A nanobody against a Methanosarcinales BFN domain protein

The site on this BFN domain-containing protein from Methanosarcinales posed a problem of mixed chemistry. Its strands carried hydrophobic side chains among acidic and basic ones, so a binder had to cover nonpolar surface without leaving buried charges unpaired. All structures and binding outcomes described here were computed, and none was measured.

Target sequence: MDEFIPVSVKGVYVINTISGLTPMILITDEERNIMPIYVGMSEGISINLALNNEVTPRPMTHDLMVNAIEGLGARITDVFIDEIHDGTFYARLVLINNGSTLEIDARPSDCISLAIRVNASIMICRSVFESSLITEDELEGMITLDSLL

Starting nanobody sequence: QVQLQESGGGLVQAGGSLRLSCTTSGRTSRVYILSWFRQAPGEEREFVGAIIWGSGYTYYADSVKGRFTISRDNAKNTFYLQMNSLKTEDTAVYYCAARDPGPRGNSEEDYAYWGQGTQVTVSS

The predicted pose of the binder on its target:
Amino acid sequence: MDEFIPVSVKGVYVINTISGLTPMILITDEERNIMPIYVGMSEGISINLALNNEVTPRPMTHDLMVNAIEGLGARITDVFIDEIHDGTFYARLVLINNGSTLEIDARPSDCISLAIRVNASIMICRSVFESSLITEDELEGMITLDSLL
Amino acid sequence: QVQLQESGGGLVQAGGSLRLSCTTSGRTSRVYILSWFRQAPGEEREFVGAIIWGSGYTYYADSVKGRFTISRDNAKNTFYLQMNSLKTEDTAVYYCAARDPGPRGNSEEDYAYWGQGTQVTVSS
Repeated sequence: MDEFIPVSVKGVYVINTISGLTPMILITDEERNIMPIYVGMSEGISINLALNNEVTPRPMTHDLMVNAIEGLGARITDVFIDEIHDGTFYARLVLINNGSTLEIDARPSDCISLAIRVNASIMICRSVFESSLITEDELEGMITLDSLL
Repeated sequence: QVQLQESGGGLVQAGGSLRLSCTTSGRTSRVYILSWFRQAPGEEREFVGAIIWGSGYTYYADSVKGRFTISRDNAKNTFYLQMNSLKTEDTAVYYCAARDPGPRGNSEEDYAYWGQGTQVTVSS
């Protein structure tokens, strides 16, 4: 049976490719399996700041989004990463407001950045996760974004 | 298809408590909000409360807030409705329901999958 499984962010990593430095988020399940999500550098930096609880002099976009959502009385409760289509992962951001839910289609990078900031649940469809795992050899070729900064 | 089965209904005196169960099976991978609805004779189904599968966050209709609690047991693919301080107006057939992904509200039309229902009768 295909189901949602809980995952967490292992970290933000980079790999040197023919195209240059390619950032990615590594997400992991409870059994330490790892799936990469390729992101842009700005999204990677935003997630990395949130993981490290780093405060910037000015609020960045994802900080602003949390402030706006909470200022309107809503709360981010969940992220679901639920399909892959033509190599693109799809995600949904779930908000609760006055006893009702709102689902917003969004990029996984944005959803994850917001979820880390508010400690929301991150879930992934098992079949999507299992089809996208990396090996230990692939992991050894990656370095953390922190080691480059 | 998602399959839902309620159990635990029965007769209870006003002020009493009752716990309903809903067991889920089949394709549940895309179902992330599970709900209880109820229907008194001659009335439309009304929303009672919901749980979001990932976080476990719950929310309720105003008429049951503080009296009803939803919980789940991940290992058993089961979620529960604990009903306390029952009133005669809580008499109804209780349904568990599930919905597919997409924009959602709390209306009956937002739910694609339904159990067959379990009767709860609250006597004075």

Residues are numbered sequentially along each chain, without an antibody scheme. Each mutant was made from the current lead, initially the starting nanobody.

The first mutant carried Gly54Ser in CDR2, where the glycine had only grazed the target's Asp78, Phe80, Ser121 and Met123. Adding this substitution was predicted to make binding much weaker. No reliable pose emerged, and the glycine's faint contacts did not explain so large a loss.

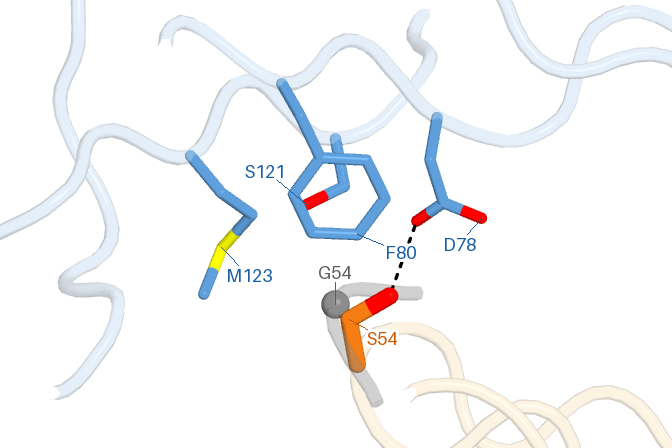
Gly54Ser near target Asp78, Phe80, Ser121 and Met123, with the old residue gray, the new one orange and the target's residues blue. Throughout, dashed lines are the polar contacts of just the one model drawn; the text goes by what most predictions agree on, which may be fewer bonds.

Next came Pro101Met in CDR3, replacing a proline that rested on the target's Arg92. It helped predicted binding, and the mutant became the current lead. Met101 kept that contact and also reached target Phe4 and Asp82. The longer, flexible side chain probably covered enough extra surface to outweigh the hydrogen bonds lost by the binder's Gly102 and Asn106.

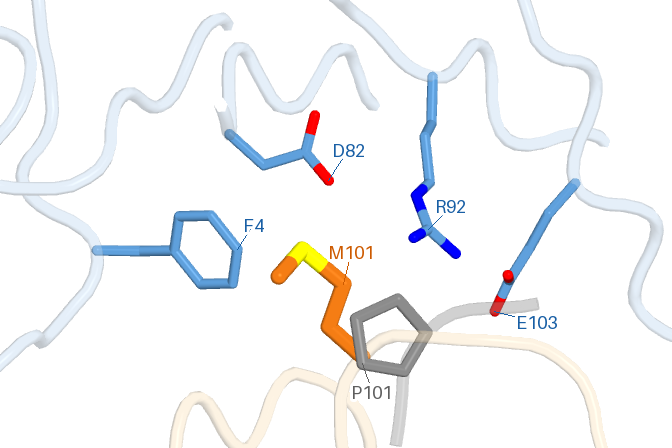
Pro101Met with target Phe4, Asp82, Arg92 and Glu103.

Arg99Asn changed a CDR3 arginine that hydrogen-bonded to the target's Thr101 and formed a salt bridge with its Glu103. Relative to the current lead, the mutant was predicted to bind far worse. It could not be placed with confidence. Asparagine may have been too short to engage both target residues.

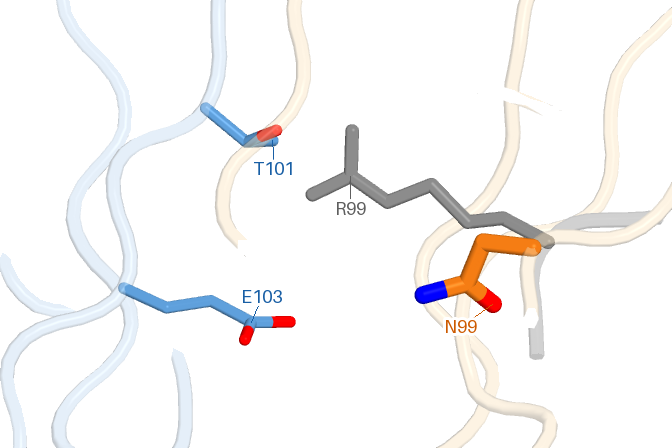
Arg99Asn with target Thr101 and Glu103.

Ser55Phe replaced a CDR2 serine that hydrogen-bonded to the target's Asp78 through both backbone and side chain. This variant was expected to bind much less tightly than the current lead. No dependable complex was found. The hydroxyl was gone, but the larger problem may have been fitting a bulky ring against the strand carrying Asp78.

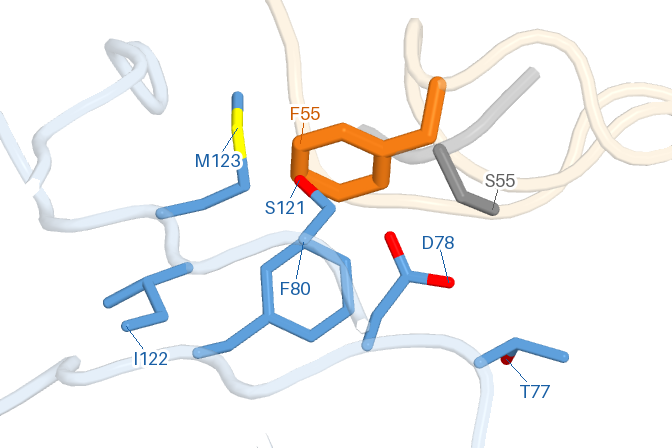
Ser55Phe laid onto the earlier design's pose, near target Thr77, Asp78, Phe80 and Ser121.

Tyr59Leu altered a CDR2 tyrosine lying against the target's Ile96, Gly99 and Thr101. Modelled binding was about on par with that of the current lead, which was retained. Leu59 kept only the Gly99 contact, and the binder's Arg99 lost its hydrogen bond to target Thr101, while Ser55 gained contact with target Thr77. The aromatic ring seemed dispensable in this pose.

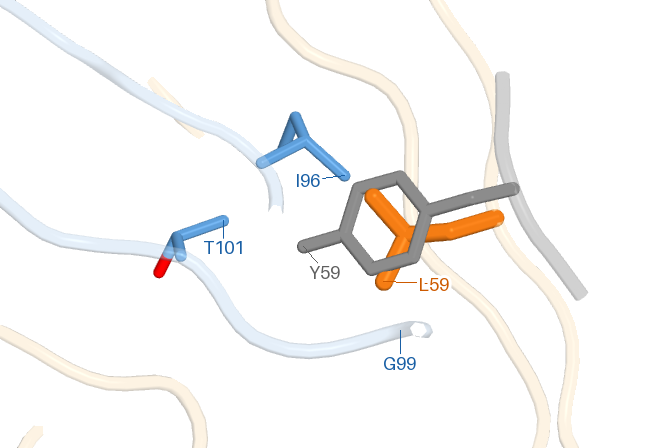
Tyr59Leu with target Ile96, Gly99 and Thr101.

Asn106Ser changed a CDR3 residue that had no lasting target contact in the current lead. With this substitution, predicted affinity rose, and Ser106 was carried forward alongside Met101. The serine made no steady contact either. Elsewhere, the binder's Arg30 lost a hydrogen bond to the backbone of target Asp82, and its Tyr32 lost packing against target Glu103, so the contacts did not account for the gain.

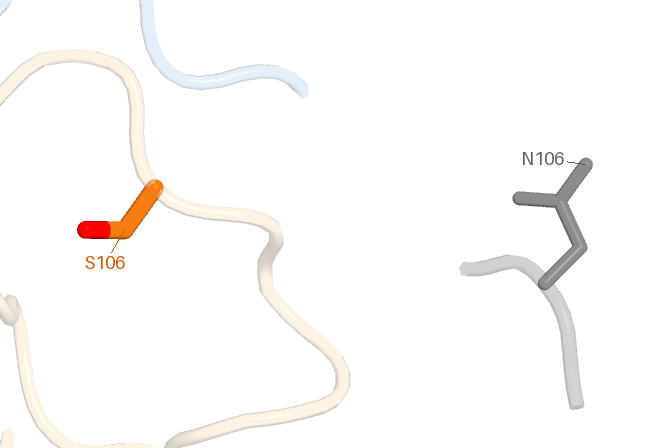
Asn106Ser, with the old binder laid onto the new pose and no target residue near enough to draw.

Tyr32His, Ser55Met and Arg99Ser came together. Tyr32 in CDR1 had covered the target's Phe80 and Val94 and hydrogen-bonded to its Glu103, while Ser55 and Arg99 had bonded to target Asp78 and Thr101, respectively. Adding the three was predicted to weaken binding greatly, and no trustworthy pose remained. Polar contacts in all three loops had probably been disturbed, so no single substitution could be blamed.

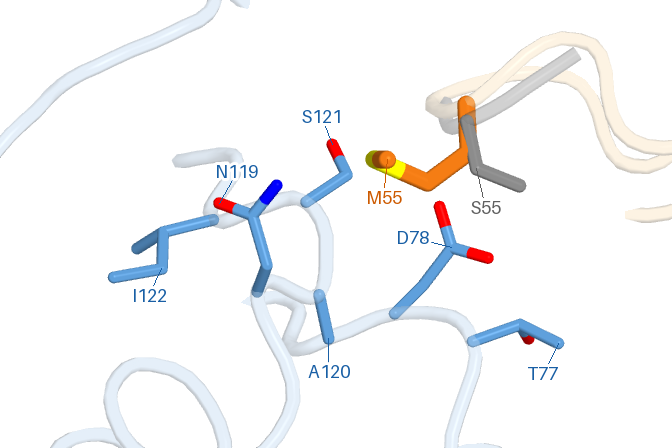
Ser55Met laid onto the earlier design's pose, near target Thr77, Asp78, Asn119 and Ser121.

Another mutant combined Ser29Gly, Ser55Arg and Gly102Met. Ser29 in CDR1 had hydrogen-bonded to the backbone of target Asp2, Ser55 to target Asp78, and the Gly102 backbone in CDR3 to target Arg92. The combination badly hurt predicted binding and left the pose uncertain. Although arginine can pair with aspartate, large side chains at two formerly small positions may have crowded the interface.

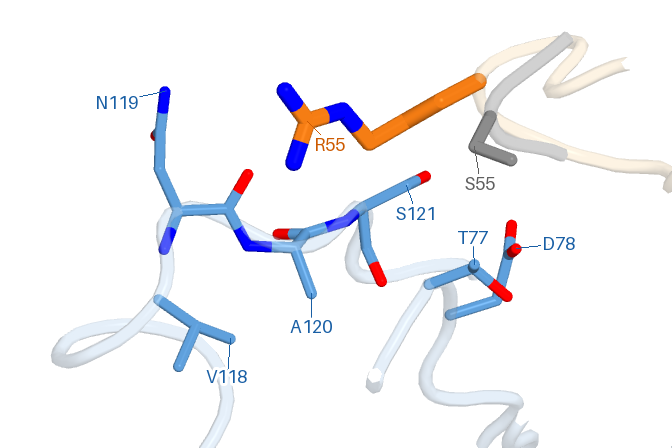
Ser55Arg laid onto the earlier design's pose, near target Thr77, Asp78, Val118 and Ser121.

Ile52Ser shortened a CDR2 side chain that sat against the target's Thr77, Asp78 and Ile96. Relative to the current lead, it was predicted to bind about the same, and it was not adopted. The pose shifted, with Ser52 taking over from Ser55 as the hydrogen-bond partner of target Asp78. The binder's framework Phe47 met target Asn98 and Gly99, while its Arg30 lost a salt bridge to target Asp82. Gains and losses apparently cancelled.

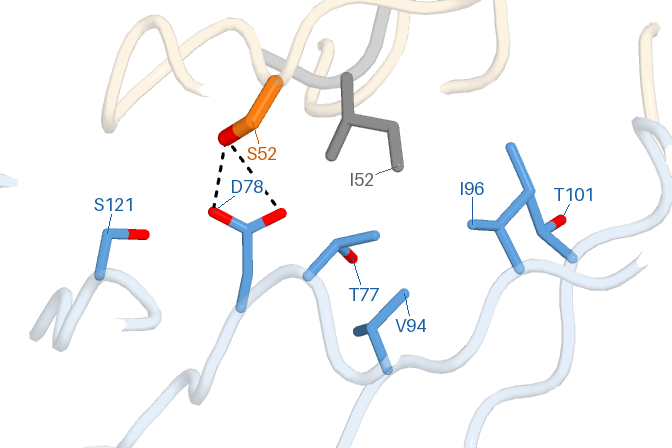
Ile52Ser with target Thr77, Asp78, Val94 and Ile96.

Ile52Ser was then combined with Gly54Tyr and Tyr57Ser, all in CDR2. Ile52 had its contacts as before, Gly54 hardly reached the target, and Tyr57 lay across target Arg75, Thr77 and Ile96. This variant was expected to bind more tightly than the current lead, and all three substitutions were carried forward.

The pose again shifted, and Ser52 again replaced Ser55 at target Asp78. Tyr54 settled against target Phe80 and Met123, a nonpolar pair well suited to an aromatic ring. Ser57 made no steady contact, and the binder's Tyr59 now covered the surface that Tyr57 had left. Since Ile52Ser alone had been neutral, the gain seemed to require at least one of the other changes. The Tyr54 packing was a plausible source, but it was never isolated.

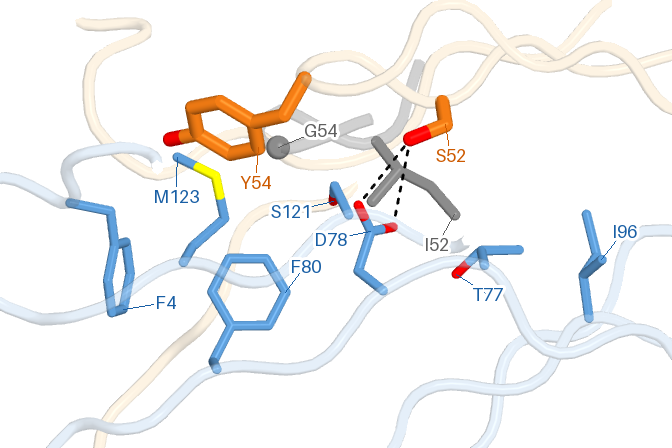
Gly54Tyr and Ile52Ser with target Thr77, Asp78, Phe80, Ile96 and Met123.

Arg99Leu, Met101Pro and Tyr111Gly all fell in CDR3. Arg99 had bonded to target Thr101 and Glu103, Met101 had touched target Phe4, Phe80 and Arg92, and Tyr111 had rested on target Gly99 and hydrogen-bonded to its backbone. Computed binding was far worse than that of the current lead. Leu99 merely touched Thr101 and Gly111 had no stable partner, although Pro101 still contacted the same residues as the methionine. The losses at 99 and 111 were plausible causes, but their shares could not be separated.

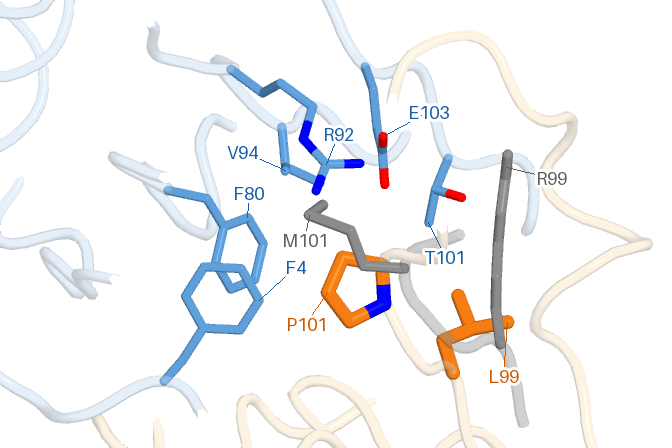
Met101Pro and Arg99Leu with target Phe4, Phe80, Arg92, Thr101 and Glu103.

Tyr54Asn, Ser55Lys and Arg104Lys were tried together. Tyr54 had covered target Phe80 and Met123, and Ser55 had only brushed target Thr77 and Ser121. Arg104 in CDR3 had formed salt bridges with target Asp82 and Asp105. With these substitutions, predicted affinity fell sharply. The nanobody took a different pose, with Asn54 and Lys55 skimming another part of the target and Lys104 holding no steady contact. Keeping a positive charge at 104 was not enough to preserve the interface in this combination.

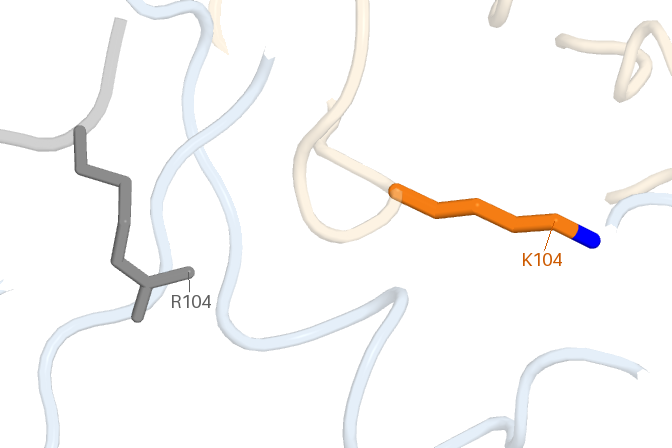
Arg104Lys, with the old binder laid onto the new pose and no target residue near enough to draw.

Arg104Gly changed that arginine alone. Besides its salt bridges, it had hydrogen-bonded to the backbone of target Ala91 and lain against target Glu83, Tyr90 and Arg92, despite the like charge of the last. Introducing glycine was predicted to make binding much weaker. Gly104 only grazed Arg92, and the binder's Tyr54 lost its contact with target Phe80. Arginine probably suited this spot because its broad guanidinium group could serve both carboxylates and a backbone carbonyl, though extra loop flexibility from glycine may also have mattered.

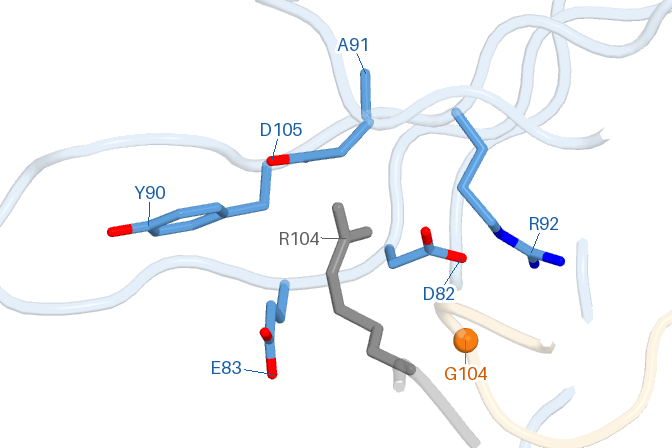
Arg104Gly with target Asp82, Glu83, Tyr90, Ala91, Arg92 and Asp105.

Next came Arg30Asn, Tyr59Glu and Met101Tyr. Arg30 in CDR1 had touched target Met1 and Phe4 and bonded to the backbone of target Asp2. Tyr59 had covered target Arg75, Thr77 and Ile96, and Met101 had sat among target Phe4, Phe80 and Arg92. The set severely hurt modelled binding and gave no reliable pose. A carboxylate beside nonpolar Ile96, a rigid ring in place of methionine, or the shorter reach at 30 could each have contributed.

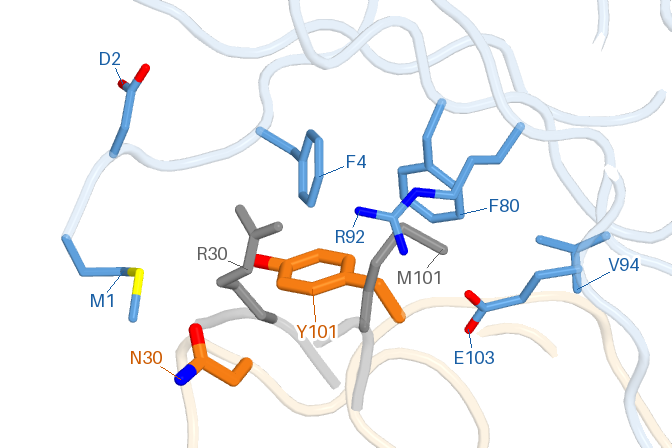
Met101Tyr and Arg30Asn laid onto the earlier design's pose, near target Met1, Asp2, Phe4, Phe80 and Arg92.

Tyr32Arg, Tyr54Ser and Met101Pro replaced three binder residues that all touched the target's Phe80, with Tyr32 also hydrogen-bonding to target Glu103. Relative to the current lead, this mutant was predicted to bind far worse. Its placement was uncertain. Stripping so much nonpolar cover from around Phe80 was a likely reason, though the individual effects remained unknown.

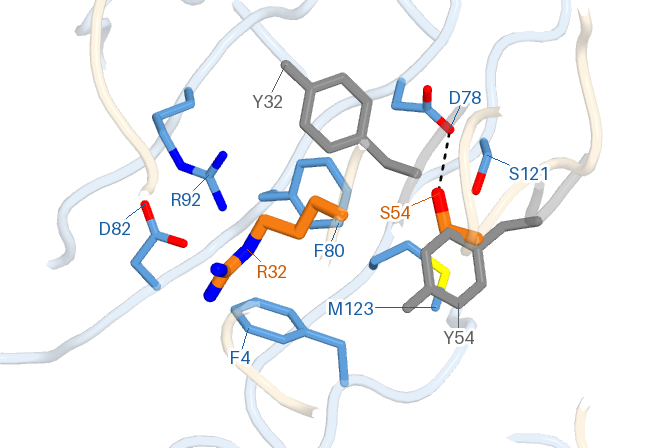
Tyr32Arg and Tyr54Ser with target Phe4, Asp78, Phe80, Arg92 and Met123.

Arg99Tyr replaced the arginine that hydrogen-bonded to the side chain and backbone of target Thr101 and paired with target Glu103. This variant was expected to bind about as well as the current lead, which stayed in place. Tyr99 lay against both residues, and the binder's Gly102 gained a backbone hydrogen bond to Glu103, while its Arg30 lost contacts with target Asp2 and Phe4. Set beside the asparagine result, this suggested that reach and coverage mattered more than charge at position 99.

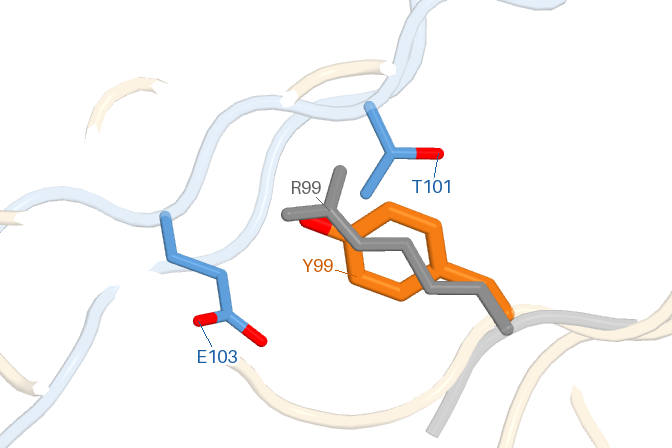
Arg99Tyr with target Thr101 and Glu103.

The best design overall carried Ile52Ser, Gly54Tyr, Tyr57Ser, Pro101Met and Asn106Ser. It was predicted to bind far better than the starting nanobody, with a confidently modelled interface.

Final sequence: QVQLQESGGGLVQAGGSLRLSCTTSGRTSRVYILSWFRQAPGEEREFVGAISWYSGSTYYADSVKGRFTISRDNAKNTFYLQMNSLKTEDTAVYYCAARDMGPRGSSEEDYAYWGQGTQVTVSS

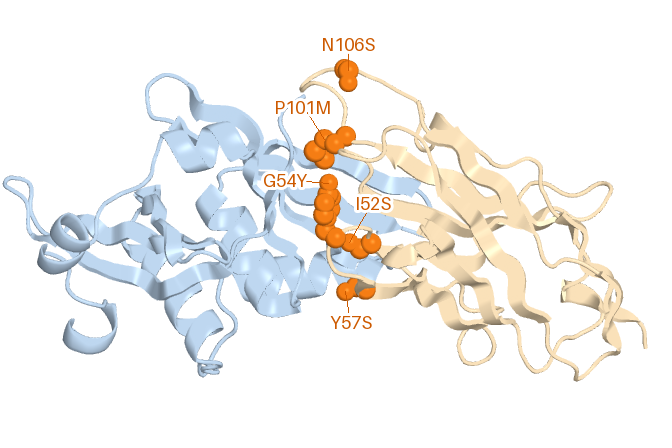
The whole final complex, with the target pale blue, the binder pale orange and the side chains that differ from the start as orange spheres.

Taken together, the predictions favored a binder that surrounded the target's Phe80 with aromatic and flexible nonpolar side chains, here Tyr32, Tyr54 and Met101, while giving the nearby acids polar partners. Binder Arg104 served target Asp82 and Asp105, and a serine at 52 or 55, depending on the pose, served target Asp78. Binder position 99 called for a side chain large enough to span target Thr101 and Glu103, either arginine or tyrosine. Serine was preferred to asparagine at 106 for no evident reason, and leucine was tolerated at 59, though it was tested only before the pose shifted.

The predictions disfavored glycine at binder position 104, asparagine at 99, serine at 54 and phenylalanine at 55, each of which was very costly alone. Other large residues at 55, other short ones at 99 and replacements for Tyr32 also looked worth avoiding, but that evidence came only from combined substitutions.